Tuning a nanobody against the UPF0213 protein NP_0776A

The starting design is a nanobody modelled with all three of its binding loops against the UPF0213 protein NP_0776A. It sits across a helix and a neighbouring strand, on a surface that mixes acidic and hydrophobic side chains.

Target sequence: MAADHYVYVLSCADETLYTGYTTNVERRVAEHDAGEGAKYTRGRTPVELVHTERFDSKSAAMQREHEIKSLSRAKKERLVADETG

Starting nanobody: DVQLVESGGGLVQPGGSLRLSCAYSGSISRLHRVDWYRQAPGKERELVAGIRIGYSGYADSTNYADSVKGRFTISRDSAKNTVYLQMNSLKPEDTAVYYCNARIIDPHGLYKYWGQGTQVTVSS

Predicted structure:
Amino acid sequence: MAADHYVYVLSCADETLYTGYTTNVERRVAEHDAGEGAKYTRGRTPVELVHTERFDSKSAAMQREHEIKSLSRAKKERLVADETG
Amino acid sequence: DVQLVESGGGLVQPGGSLRLSCAYSGSISRLHRVDWYRQAPGKERELVAGIRIGYSGYADSTNYADSVKGRFTISRDSAKNTVYLQMNSLKPEDTAVYYCNARIIDPHGLYKYWGQGTQVTVSS
Repeated sequence: MAADHYVYVLSCADETLYTGYTTNVERRVAEHDAGEGAKYTRGRTPVELVHTERFDSKSAAMQREHEIKSLSRAKKERLVADETG
Repeated sequence: DVQLVESGGGLVQPGGSLRLSCAYSGSISRLHRVDWYRQAPGKERELVAGIRIGYSGYADSTNYADSVKGRFTISRDSAKNTVYLQMNSLKPEDTAVYYCNARIIDPHGLYKYWGQGTQVTVSS
């Protein structure tokens, strides 16, 4: 049984954008809010989930995570603004 | 399924007040954020106010467009599953259809829902 894989984007309290990978979006957002998520987001809570993408494999999700991290701020904002769940 | 219903719109004189309500219902795993947007004829939809729902132990946080700061207040009553927009000192330029937008999260992602809108008309 294959698990679902997600890439997500958070808007941090300082308005920076953080991109990550998870198998459970709700749990991961809660971890970030509690300061238990990632080094980058500690001290930048609360976080706001602004974008998710689903993948059938971890490798596809990790490739997309890398791609999104490489986008300019303007391109990330376009990605976030036009997405619906 | 999630449903959002706006109410409280109407015709009001400049300087008047209205309170808009956004009642949300349905299968809501975790309400993450509620925003009020507005759209006047011939203009793009714009954010008016938002409330980010705090997780356990954290307070909600709010934000406002510059054009409404000091006049509008967003608030939430979780017991009634309703978010309010208190609009004071209304001006003709506040005339628009007002929409609420909810962002809900679950283990699988982020989901966005829109209400159908409520008309606010500030005469003169």

Residues are numbered sequentially along each chain, not by an antibody scheme. In CDR1, Arg30 rests on the target's Glu26, while His32 and Arg33 meet its Glu48. In CDR2, Arg52 forms a salt bridge with target Asp33. CDR3 lays Ile105 and Leu110 over the target's Val29, Leu49 and Val50, and reaches its Tyr6 with His108.

All structures here, and the direction of every binding change, are computed predictions that no experiment has checked. Each mutant is built from and compared with the parent sequence, meaning the best design so far.

Q: What happens when Gly54→Arg and Tyr58→Arg go into CDR2 together?

A: The modelled interface improves, and this mutant becomes the parent sequence. Gly54 has no lasting contact, whereas Arg54 lies against target Asp33 and Pro46, forming a salt bridge with Asp33 and a hydrogen bond to its backbone. Position 58 gives up tyrosine's hold on Asp33 and settles on target Ala34. Extra positive charge plausibly suits this acidic spot, but neither swap can take the credit alone.

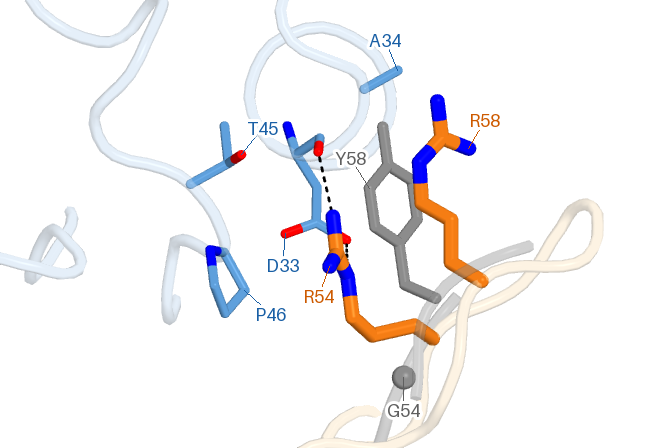
Gly54→Arg and Tyr58→Arg near target Asp33, Ala34, Thr45 and Pro46, with old side chains gray, new ones orange and target residues blue. Throughout, dashed lines are the polar contacts of just the one model drawn; the text follows the consensus of the predictions, so the two can differ.

Q: How do Arg103→Asn and Ile105→Phe fare in CDR3?

A: The modelled interface deteriorates sharply. In the parent, Arg103 pairs with target Glu48, and Ile105 nestles among the target's Val25, Glu26, Val29 and Leu49. The mutant cannot be placed reliably on the target. The lost charge, the bulkier ring or both could be responsible.

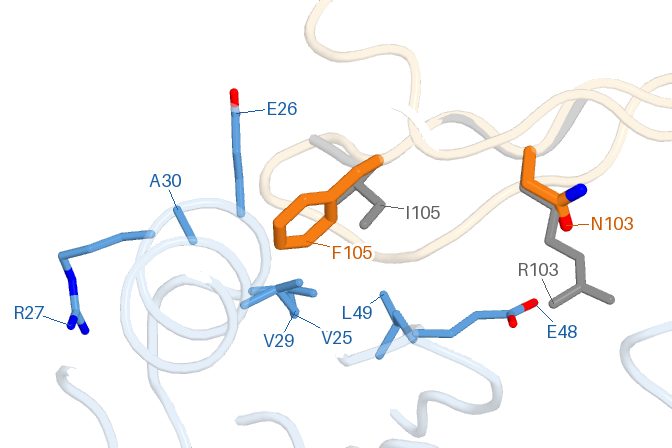
Arg103→Asn and Ile105→Phe laid onto the parent's pose, near target Val25, Glu26, Val29, Glu48 and Leu49.

Q: What does Gly109→His do in CDR3?

A: It makes the modelled interface much worse. Gly109 only grazes target Val25 and Thr52, and with histidine no dependable binding pose emerges. There may be no room for a ring, or the loop may need a backbone shape that glycine adopts most easily.

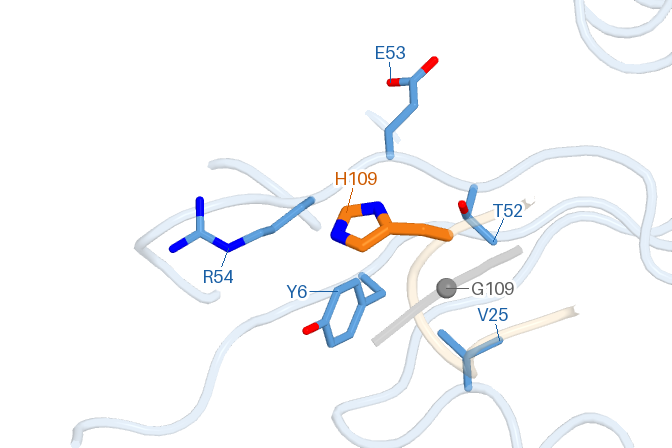
Gly109→His laid onto the parent's pose, near target Tyr6, Val25 and Thr52.

Q: What about Asp106→Thr in the same loop?

A: A large deterioration in the modelled interface follows. Asp106 makes a backbone-to-backbone hydrogen bond with target Glu26. Threonine could in principle keep that bond, yet the mutant's placement is uncertain. The contacts don't explain this, though aspartate may help shape the loop.

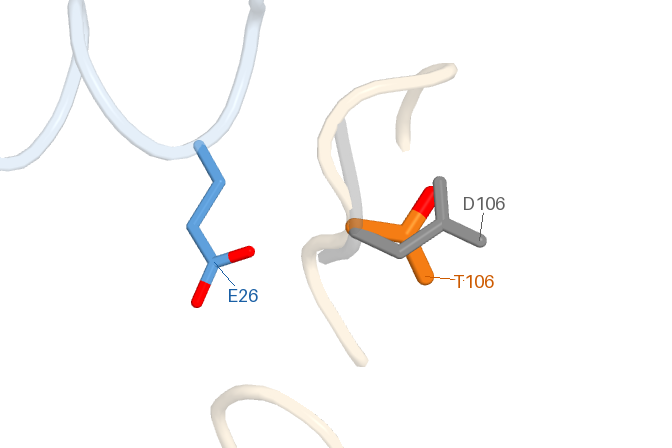
Asp106→Thr beside target Glu26.

Q: How does CDR3 respond to His108→Ile?

A: The modelled interface deteriorates badly. His108 both leans on target Tyr6 and hydrogen-bonds to it, while the mutant has no convincing docked position. Isoleucine offers neither a flat ring nor a polar group, and either might matter beside a tyrosine.

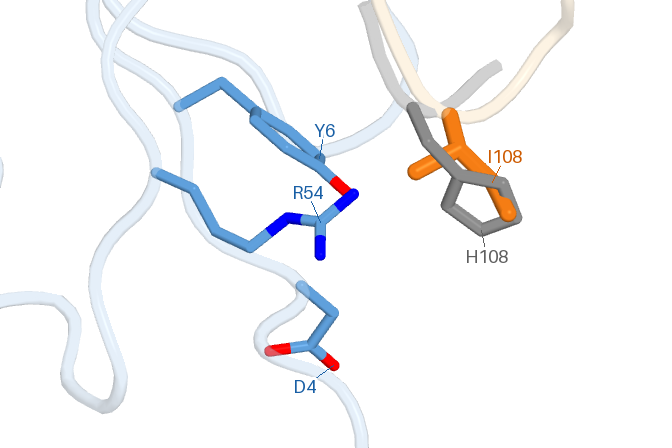
His108→Ile near target Asp4 and Tyr6.

Q: What comes of Gly109→Tyr?

A: The modelled interface is far poorer. Glycine's light brush with target Val25 and Thr52 gives way to a complex too uncertain to read. Histidine and tyrosine fare alike, which suggests a tight space or a demanding turn, although small side chains remain untested.

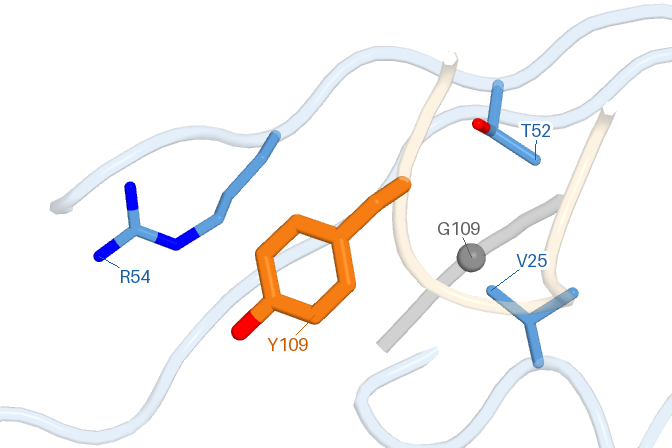
Gly109→Tyr near target Val25 and Thr52.

Q: Back in CDR2, what is the effect of Arg54→Ile?

A: The modelled interface holds about level, and the parent sequence keeps arginine. Ile54 lets go of target Asp33 and Pro46, and binder Arg33 loses its packing against target Glu48. Meanwhile, binder Ser56 meets target Ala34, and binder Arg58 gains hydrogen bonds to the target's Thr45 and Asp33 backbone. These neighbours seem to compensate, so the salt bridge from position 54 looks dispensable.

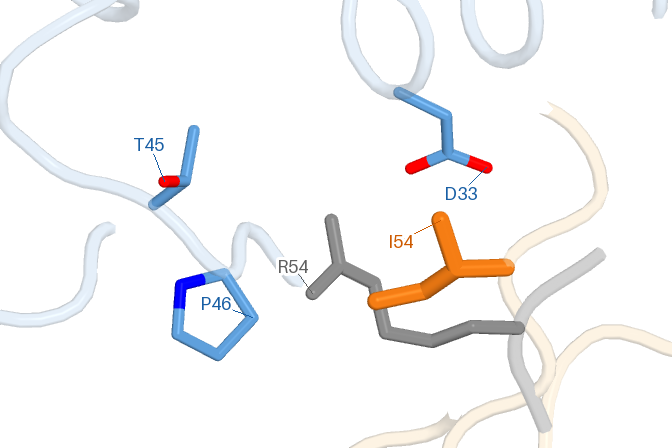
Arg54→Ile near target Asp33, Thr45 and Pro46.

Q: What if Arg33→His in CDR1 is combined with His108→Leu in CDR3?

A: The modelled interface deteriorates steeply, leaving no trustworthy pose. In the parent, Arg33 forms a salt bridge with target Glu48 and His108 hydrogen-bonds to target Tyr6. A shorter, mostly neutral histidine is a poor substitute for arginine, and leucine's side chain cannot hydrogen-bond. The two effects cannot be separated here.

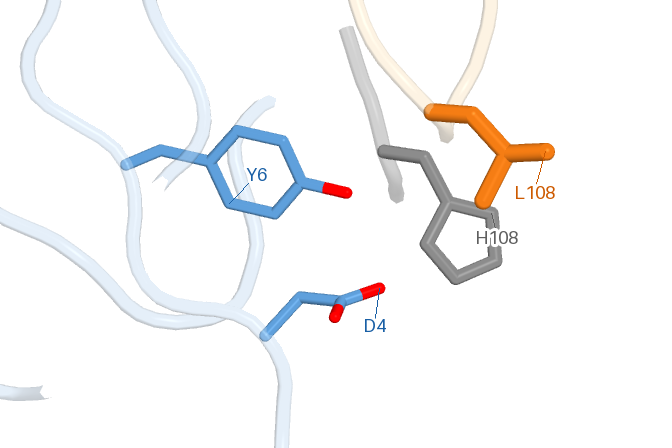
His108→Leu near target Asp4 and Tyr6.

Q: Where does Ile105→Gly take the design?

A: To a much worse modelled interface, with no clear placement on the target. Glycine removes the side chain that fits against target Val25, Glu26, Val29 and Leu49. That probably leaves a largely hydrophobic patch uncovered, and it may also loosen CDR3.

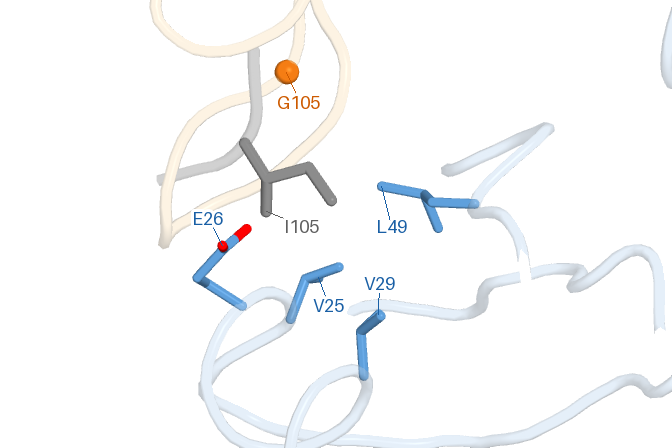
Ile105→Gly among target Val25, Glu26, Val29 and Leu49.

Q: How does Arg54→Pro compare with the parent sequence?

A: The modelled interface deteriorates. Pro54 merely skims target Asp33, giving up arginine's salt bridge and hydrogen bond there and its contact with target Pro46. Binder Tyr55 does gain a backbone hydrogen bond to Asp33. Since isoleucine sheds arginine's contacts without a clear cost, proline's rigid backbone is the likelier problem, perhaps because it limits how CDR2 can adjust.

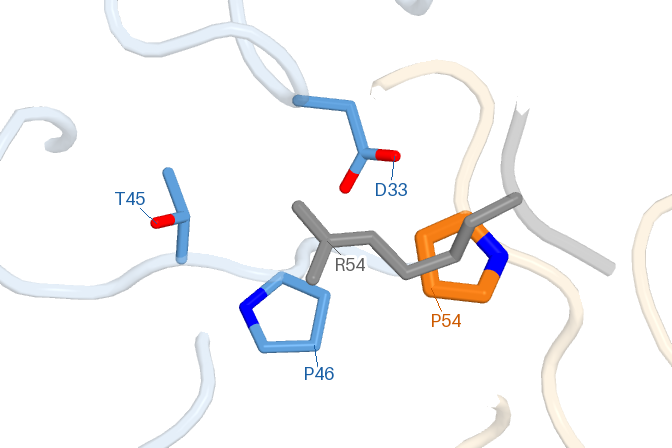
Arg54→Pro near target Asp33, Thr45 and Pro46.

Q: What do Ser29→Asp in CDR1 and Arg103→Leu in CDR3 do together?

A: They worsen the modelled interface greatly, and the pose becomes unreliable. In the parent, Ser29 hydrogen-bonds to target Glu26 and Arg103 pairs with target Glu48. One swap puts a negative charge near a glutamate, and the other takes a glutamate's positive partner away. Either could hurt on such an acidic surface.

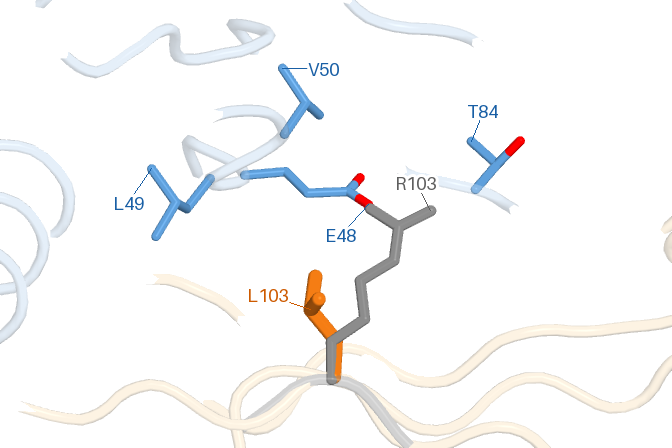
Arg103→Leu laid onto the parent's pose, near target Glu48, Leu49, Val50 and Thr84.

Q: And Ser29→His?

A: The modelled interface improves, so His29 joins the parent sequence. Like serine, histidine hydrogen-bonds to target Glu26, and that shared contact doesn't explain the gain. The larger ring may cover more of the glutamate or meet it at a better angle.

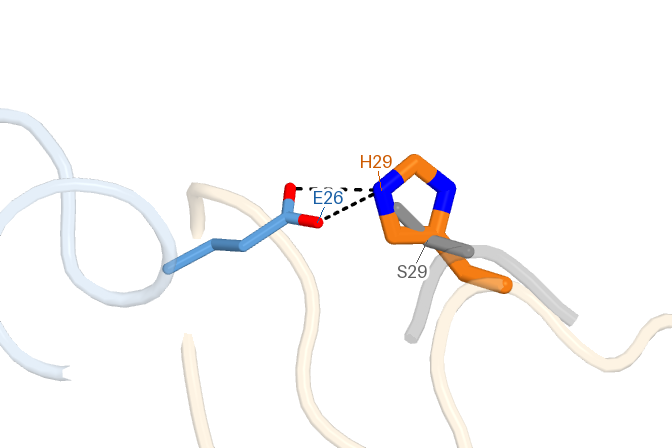
Ser29→His beside target Glu26.

Q: What follows from Asp106→His in CDR3?

A: The modelled interface deteriorates severely. The backbone hydrogen bond to target Glu26 disappears, and His106 makes only glancing contact with target Val25 and Glu26. Taken with the threonine mutant, this suggests that aspartate's side chain helps hold the backbone where it can bond.

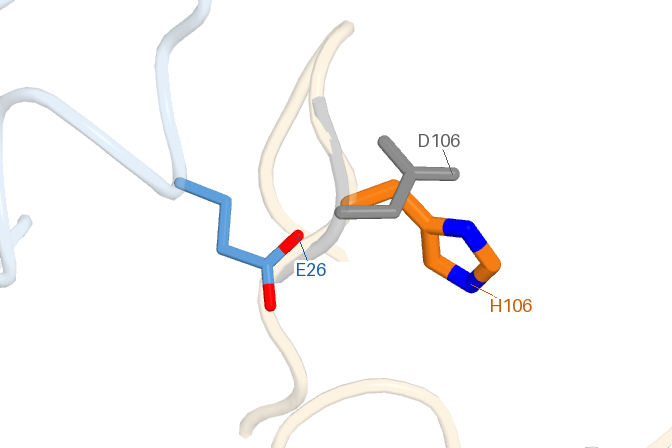
Asp106→His beside target Glu26.

Q: One residue along, how does Pro107→Ile fare?

A: The modelled interface gets worse. Ile107 keeps proline's backbone hydrogen bond with target Val25 and adds contact with target Asn24, so the contacts don't account for the result. Proline's stiffness may help set the loop's shape in advance.

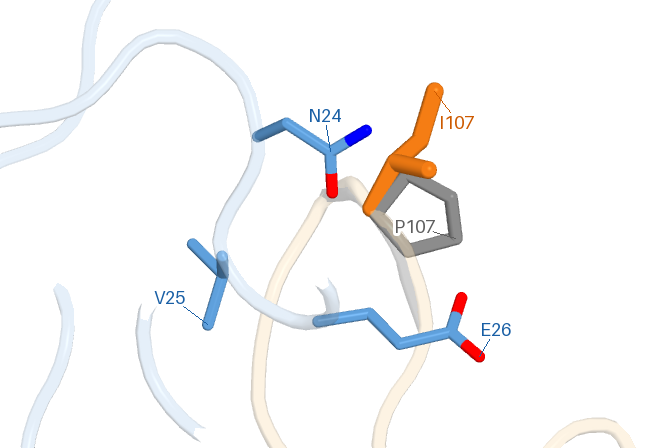
Pro107→Ile near target Asn24, Val25 and Glu26.

Q: What does His32→Gln do in CDR1?

A: It improves the modelled interface and is carried into the parent sequence. Glutamine keeps histidine's packing against target Glu48 and Leu49, along with the hydrogen bond to the Leu49 backbone. The differences lie elsewhere. Binder Arg30 moves its salt bridge from target Glu26 to Asp33 and gains contact with target Ala30. Binder Ile105 regains contact with target Val25, while binder Lys112 comes off target Glu83. The benefit may come from this wider resettling.

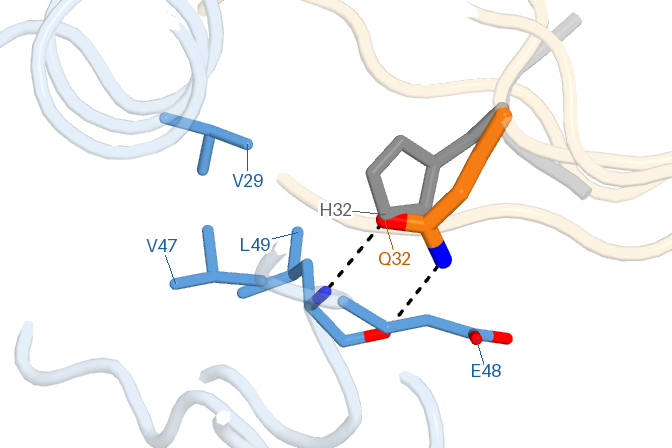
His32→Gln near target Val29, Val47, Glu48 and Leu49.

Q: What happens with Arg30→Lys, also in CDR1?

A: The modelled interface deteriorates by a wide margin. Arg30 lies along target Glu26 and Ala30 and forms a salt bridge with Asp33. Lysine loses the bridge and hardly reaches the other two, and binder Ile105 slips off target Val25. The charge is unchanged, so arginine's length and broad, flat tip seem to be what count.

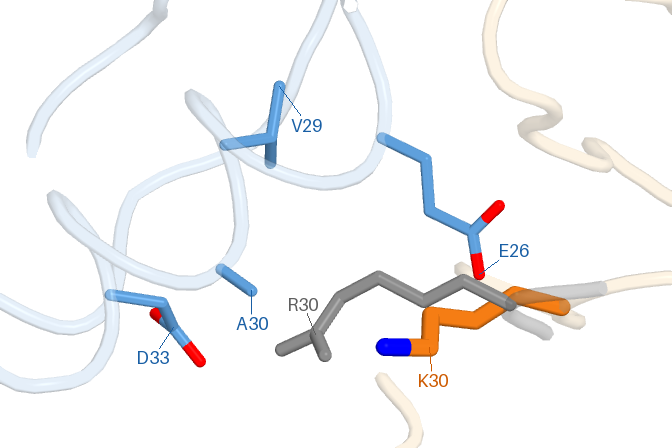
Arg30→Lys near target Glu26, Val29, Ala30 and Asp33.

The best design overall carries Ser29→His, His32→Gln, Gly54→Arg and Tyr58→Arg. Its interface is modelled with confidence and is predicted to be far better than the starting one.

Final nanobody: DVQLVESGGGLVQPGGSLRLSCAYSGSIHRLQRVDWYRQAPGKERELVAGIRIRYSGRADSTNYADSVKGRFTISRDSAKNTVYLQMNSLKPEDTAVYYCNARIIDPHGLYKYWGQGTQVTVSS

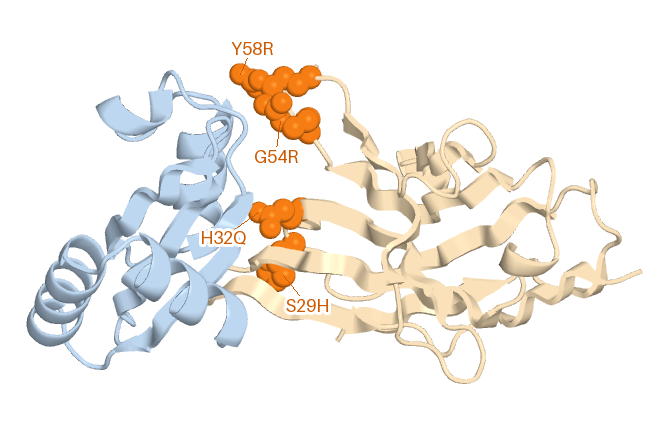
The whole final complex, with the target pale blue, the binder pale orange and the side chains that differ from the start as orange spheres.

The predictions favor a binder that meets the target's Glu26, Asp33 and Glu48 with positive charges and hydrogen-bond donors. In CDR1 that means histidine at 29, arginine rather than lysine at 30, and glutamine at 32. Binder Arg33 and Arg52 supply salt bridges, though neither is tested alone. Arginines at 54 and 58 are favored as a pair, with 54 accepting isoleucine but doing worse with proline.

In CDR3, the predictions favor the starting residues: aliphatic Ile105 and the untested Leu110 on the hydrophobic patch, and His108's polar ring against target Tyr6. Asp106, Pro107 and Gly109 probably maintain the shape that lets the loop bond backbone to backbone with the start of the target's helix. The changes to avoid are rings at 109, stripping the side chain from 105, aliphatic replacements at 108 and disturbing Asp106 or Pro107. Replacing Arg103 also looks risky, although that evidence comes only from paired swaps and its salt bridge is absent from the final model.